The target is an anti-anti-sigma regulatory factor from Gammaproteobacteria. Its binding site is a mostly helical surface mixing polar and hydrophobic side chains, and the binder is a nanobody (VHH).

Target sequence: MSITVDNIDGAHGGHSPFTISLGERFDFAEVENFRKCYESLINVEGKILVIDFAKTRYIDSSALGMLINAKRYFDSRETSIRLVKTNEQVRKIFAISRFETKFEIS

Starting nanobody: EVQLLESGGGLVQPGGSLRLSCAASGFTLSHYDMSWVRQAPGKGPEWVSGILPAIGLIYYAASVKGRFTISRDNSKNTLYLQMNSLRAEDTAVYYCARAPLPPPDEWGAPRGQGTLVTVSS

All structures and effects on binding here come from computation, and none has been measured. Numbering runs sequentially along each chain and follows no antibody scheme.

Initially, the binder's CDR1 and CDR2 loops gather around target Ser61, while CDR3 reaches target residues including Tyr58, Lys92 and Ile93. Each variant is made from, and compared with, the running best, beginning with the starting nanobody.

Judge the p.Pro100Ile variant: does predicted binding to the target drop?

Prediction: No, it climbs. In CDR3, proline rests against target Tyr58 and Ile93. Isoleucine keeps Ile93 and trades Tyr58 for target Asp60 and Ser61, while binder Trp107 loses target Glu24. The branched hydrophobic side chain probably spans the site better. This variant becomes the running best.

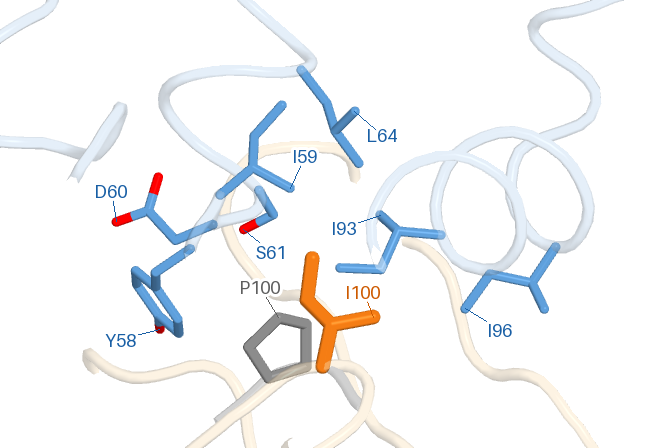
The p.Pro100Ile change near target Tyr58, Asp60, Ser61 and Ile93, with the old side chain gray, the new one orange and target residues blue. Here and below, any dashes link polar atoms that lie close in one sampled model; the text goes by what most predictions agree on, which may be fewer bonds.

In which direction does p.Leu52Gln push modelled binding?

Prediction: Downward. Like leucine, glutamine at this CDR2 position touches target Ser61, and it adds a hydrogen bond to target Ser97. However, the pose shifts: CDR1 gains target Asp27 and Phe28, while binder Ile55, Leu57 and Ile100 lose target Leu64, Ser97 and Asp60, respectively. The lost packing seems to outweigh the gains.

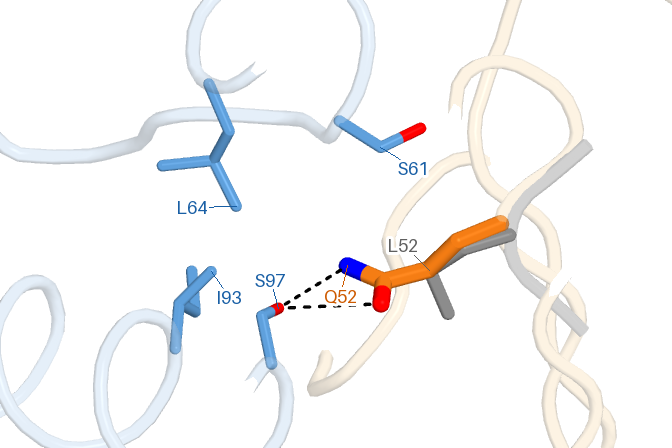
The p.Leu52Gln change beside target Ser61, Leu64 and Ser97.

Which way does the computed affinity move with p.Ala54Ile + p.Leu101Tyr?

Prediction: Downward. CDR2 residue 54 stays against target Ser61 and Ser62 but loses its backbone hydrogen bond to Ser61. In CDR3, Tyr101 gains a hydrogen bond to target Lys92 but gives up leucine's contact with target Ile96. Either loss could matter, despite new CDR3 contacts with target Tyr58.

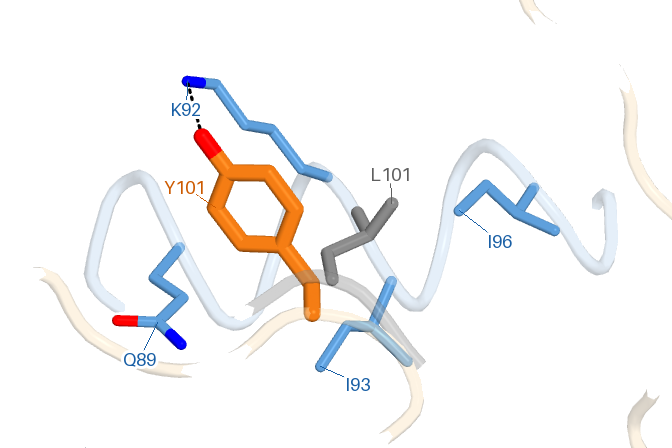
The p.Leu101Tyr change among target Gln89, Lys92, Ile93 and Ile96.

Is p.Leu52Tyr + p.Pro102Val expected to make this a better binder?

Prediction: No, a worse one. Residue 52 still meets target Ser61, and CDR3 residue 102 still only grazes target Gln89. Packing rearranges elsewhere, and backbone hydrogen bonds disappear from binder Ala54 to target Ser61 and from binder Leu101 to target Gln89. Added bulk or the loss of proline's rigidity may displace the loops.

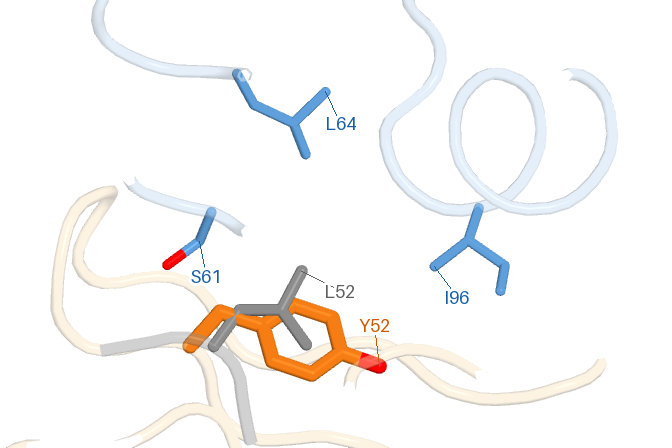
The p.Leu52Tyr change near target Ser61, Leu64 and Ile96.

Could you assess whether p.Leu52Arg + p.Glu106Arg gives a better or a worse predicted binder?

Prediction: A far worse binder. Beforehand, Leu52 lies against target Ser61 and CDR3's Glu106 forms a salt bridge with target Arg57. The variant cannot be placed reliably on the target, so crowding at 52 and charge repulsion at 106 remain conjectures.

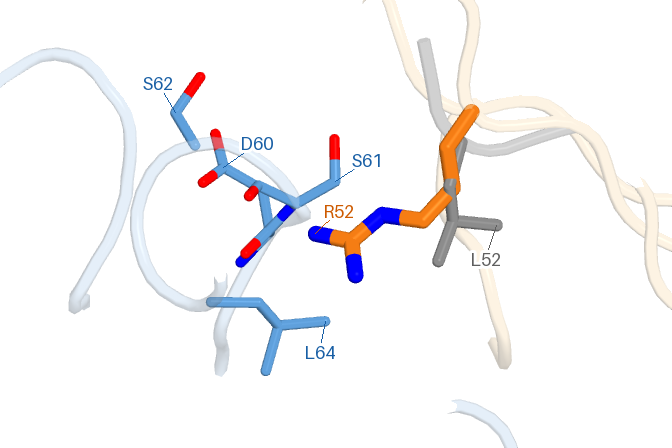
The p.Leu52Arg change laid onto the earlier pose, near target Asp60, Ser61 and Leu64.

Judge the p.Leu52Gln + p.Ile100Phe variant: does modelled binding drop?

Prediction: Yes, it drops sharply. Both original side chains touch target Ser61, and no dependable pose emerges once they are replaced. Gln52 alone does less harm, which suggests that the rigid ring at 100, or the combination, adds to the damage.

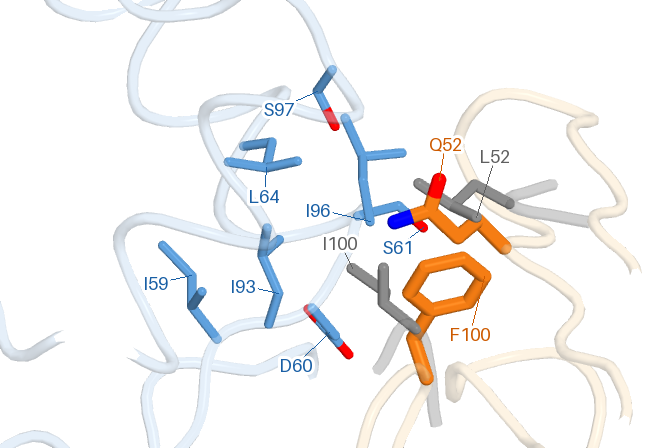
The p.Leu52Gln + p.Ile100Phe changes around target Asp60, Ser61, Ile93 and Ser97.

In which direction does p.Trp107Tyr push predicted binding?

Prediction: Nowhere; it stays about level. In the running best, CDR3's Trp107 has no lasting target contact. Tyrosine leans on target Arg57, which also gains a salt bridge with binder Asp105. These apparently peripheral contacts bring no clear benefit, and the change is not kept.

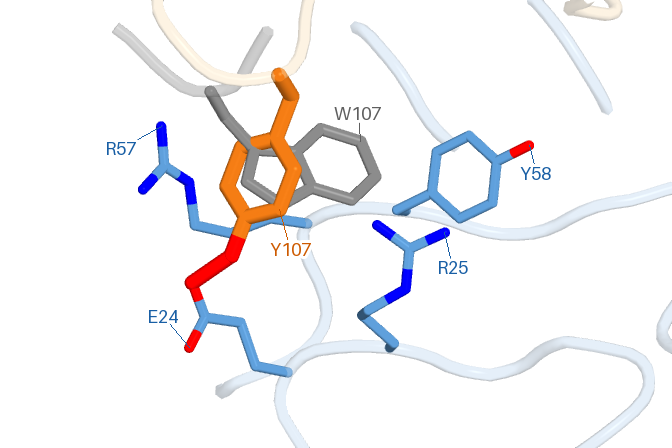
The p.Trp107Tyr change near target Glu24, Arg25 and Arg57.

Which way does the expected affinity move with p.Ile100Val?

Prediction: Downward. Valine retains target Asp60 and Ile93 and adds a backbone hydrogen bond to target Tyr58, but no longer reaches target Ser61. One carbon smaller than isoleucine, it probably underfills the space.

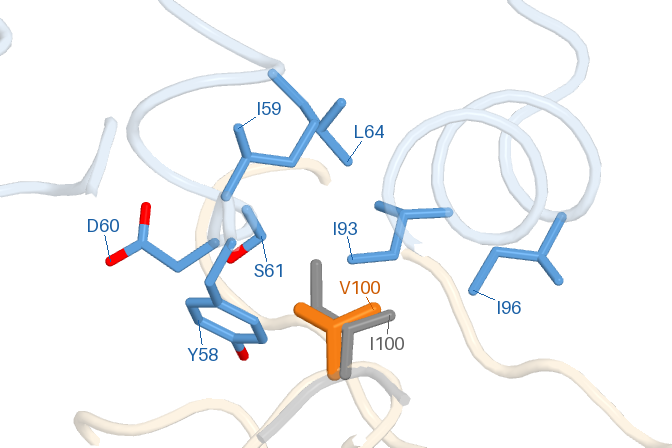
The p.Ile100Val change among target Tyr58, Asp60, Ser61 and Ile93.

Is p.Asp33Gly + p.Leu101Phe predicted to make this a better binder?

Prediction: No, a much worse one. CDR1's Asp33 hydrogen-bonds to target Ser61, including its backbone, while Leu101 covers target Lys92, Ile93 and Ile96. Glycine removes the bonding side chain and phenylalanine needs more room, but without a trustworthy pose or separate variants, neither can be singled out.

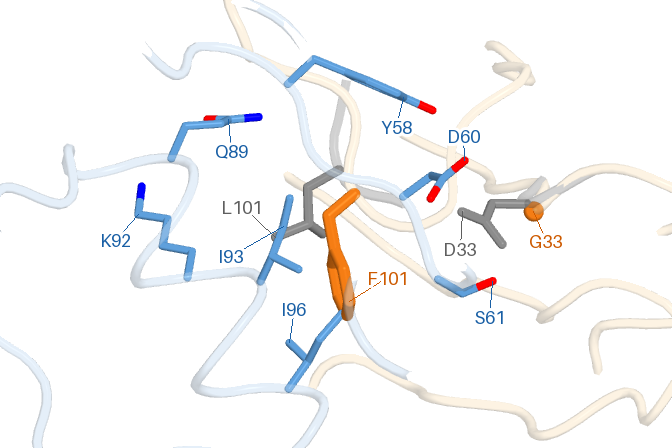
The p.Asp33Gly + p.Leu101Phe changes laid onto the earlier pose, near target Ser61, Lys92 and Ile93.

Would you assess whether p.Pro53Val yields a better or a worse modelled binder?

Prediction: A better binder. In CDR2, proline only brushes target Ser61, whereas valine makes a backbone hydrogen bond to it. Replacing proline frees a backbone NH and relaxes the loop's geometry, either of which could allow that bond. Val53 joins Ile100 in the running best.

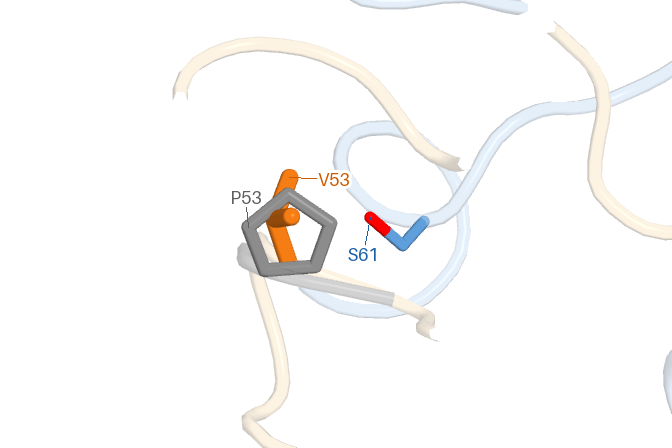
The p.Pro53Val change beside target Ser61.

Judge the p.Ile100Phe variant: does computed binding drop?

Prediction: Yes, it drops steeply. Isoleucine fits against target Asp60, Ser61 and Ile93, while phenylalanine alone leaves the binder with no reliable placement. With valine apparently too small and phenylalanine too bulky, this position seems to demand a close fit.

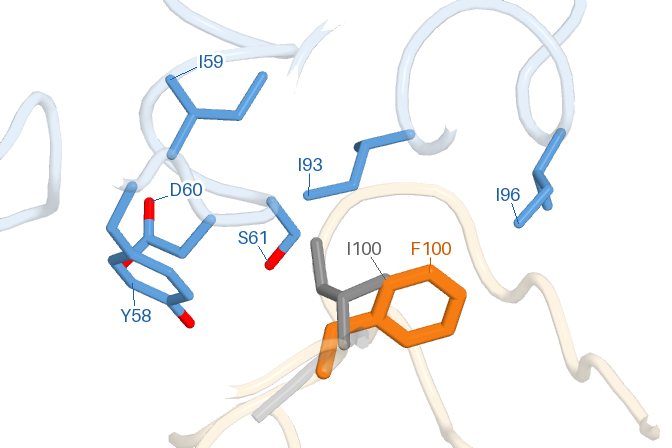
The p.Ile100Phe change near target Asp60, Ser61 and Ile93.

In which direction does p.Glu106Asp push expected binding?

Prediction: Nowhere; it stays roughly put. Glu106 now scarcely reaches target Arg57, and aspartate forms a salt bridge with it. Such pairs often gain little because water competes for both charges, which may apply here. The running best keeps Glu106.

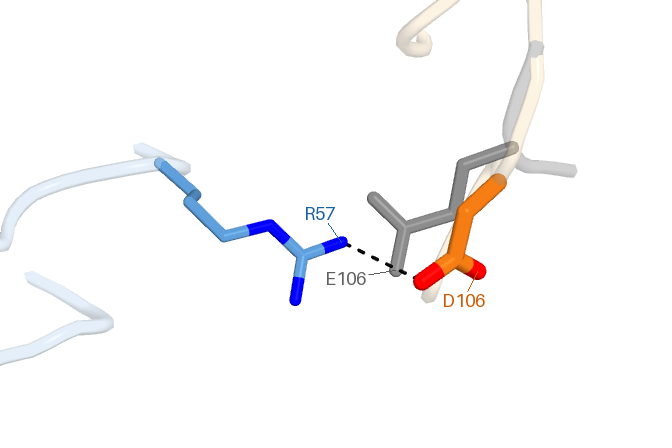
The p.Glu106Asp change beside target Arg57.

Which way does the predicted affinity move with p.Leu57Lys + p.Trp107Asp?

Prediction: Upward. In CDR2, Lys57 gives up leucine's packing against target Ile96 and Ser97, and neither it nor residue 107, old or new, holds a steady target contact. Meanwhile, binder Tyr59 gains target Ser97 and binder Ile100 gains target Ile96. The benefit may be indirect, and the contacts do not reveal which change supplies it. Both enter the running best.

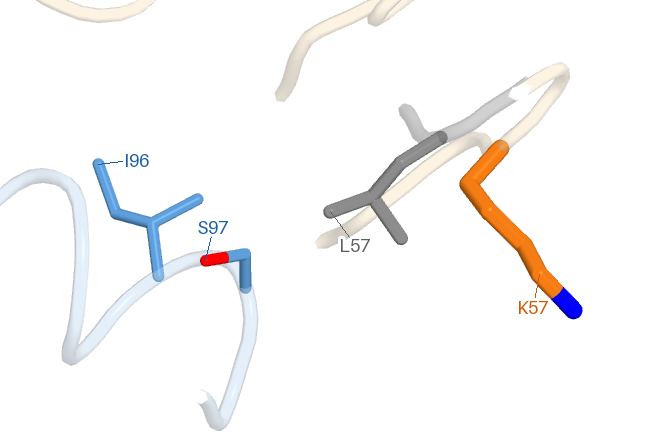
The p.Leu57Lys change near target Ile96 and Ser97.

Is p.Asp33Leu + p.Leu52Ile expected to make this a better binder?

Prediction: No, a far worse one. Both original residues contact target Ser61, and the variant has no convincing pose. Leucine removes a like charge near target Asp60 but cannot make aspartate's side-chain hydrogen bonds. That loss is a plausible cause, though altered branching at 52 may contribute.

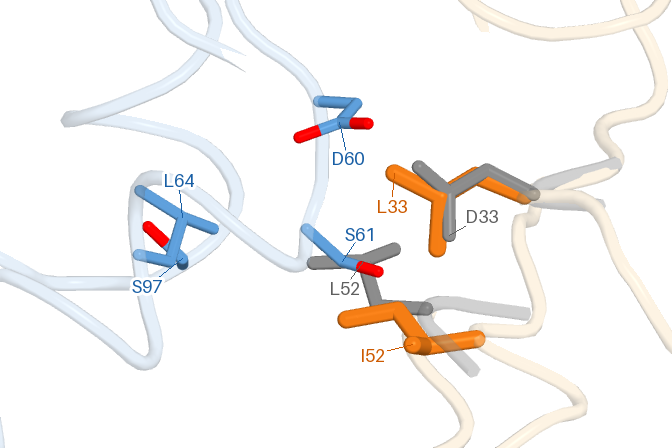
The p.Asp33Leu + p.Leu52Ile changes laid onto the earlier pose, near target Asp60, Ser61 and Leu64.

Could you assess whether p.Ile55Val + p.Tyr59Asn gives a better or a worse predicted binder?

Prediction: A worse binder. In CDR2, valine preserves isoleucine's contact with target Leu64. Asn59 exchanges tyrosine's packing against target Ile96 and Ser97 for a hydrogen bond to the Ile96 backbone. Both side chains shrink, so either may bury less hydrophobic surface.

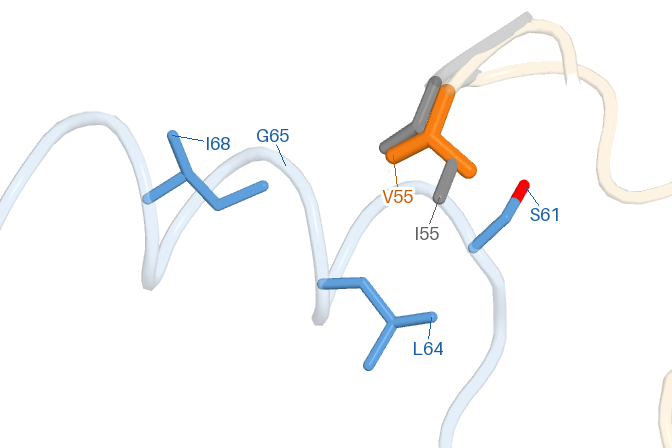
The p.Ile55Val change near target Leu64, Gly65 and Ile68.

Judge the p.Tyr59Phe + p.Leu101Asp variant: does modelled binding drop?

Prediction: Yes, it drops heavily. Phe59 keeps tyrosine's contacts and adds target Arg98. Asp101 gains a salt bridge with target Lys92 and a hydrogen bond to target Gln89, but loses leucine's contact with target Ile93. Placing a charge against a hydrophobic patch is the likelier cost, although neither change is tested alone.

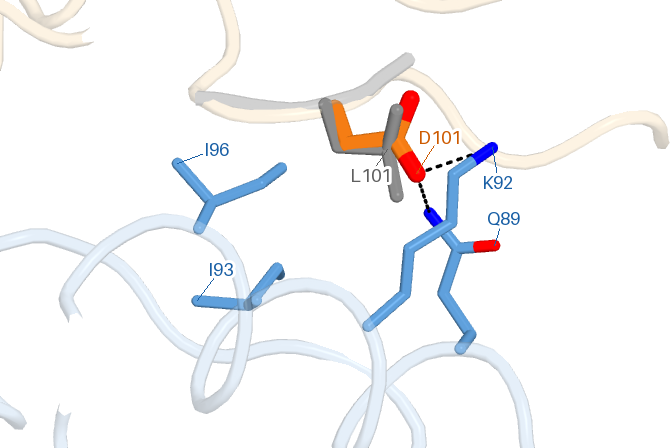
The p.Leu101Asp change among target Gln89, Lys92, Ile93 and Ile96.

In which direction does p.Ala54Tyr push computed binding?

Prediction: Downward. Tyrosine retains alanine's packing against target Ser61 and Ser62 and its backbone hydrogen bond, and also reaches target Phe28. The contacts do not explain the decline, though a preference for small residues would also fit the Ile54 variant.

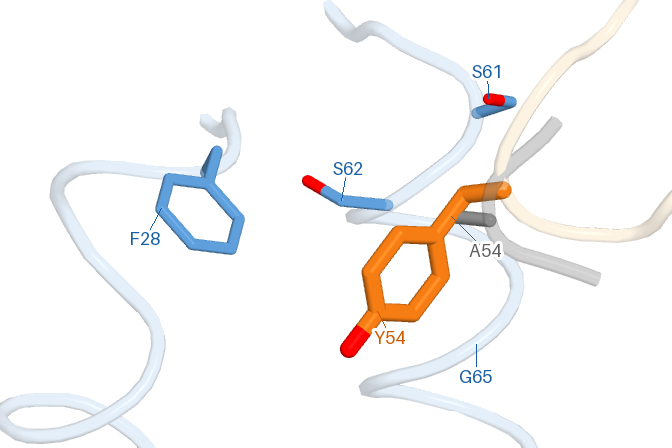
The p.Ala54Tyr change near target Phe28, Ser61 and Ser62.

The overall best design carries p.Pro53Val + p.Leu57Lys + p.Pro100Ile + p.Trp107Asp. It is predicted to bind far better than the starting nanobody, and its interface is modelled with confidence.

Final nanobody: EVQLLESGGGLVQPGGSLRLSCAASGFTLSHYDMSWVRQAPGKGPEWVSGILVAIGKIYYAASVKGRFTISRDNSKNTLYLQMNSLRAEDTAVYYCARAILPPPDEDGAPRGQGTLVTVSS

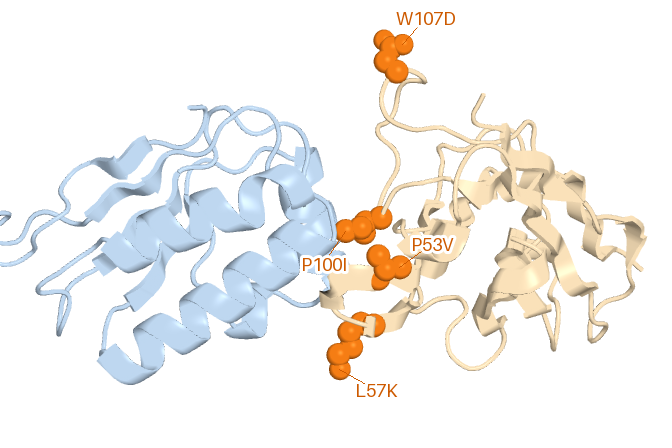
The whole final complex, with the target pale blue, the binder pale orange and side chains that differ from the start as orange spheres.

The predictions favor a binder that surrounds target Ser61 with hydrogen bonds and compact packing. Binder Asp33 supplies side-chain bonds despite the nearby target Asp60, while Val53 and a small Ala54 supply backbone bonds. Binder Leu52 sits alongside, and Ile55 covers target Leu64.

They also favor hydrophobic cover for target Ile93 and Ile96: isoleucine at binder position 100, leucine at 101 and an aromatic ring at 59, supported by framework Trp47. Binder Lys57 and Asp107 are favored as a pair, without steady contacts of their own.

The predictions argue against valine or phenylalanine at binder position 100, glutamine at 52 and bulk at 54. Less certainly, because the evidence comes from paired changes, they disfavor replacing Asp33, putting a charge at 101 or shrinking 55 and 59. Extra salt bridges to target Arg57 offer little expected gain, and new polar contacts generally fail to make up for lost central packing.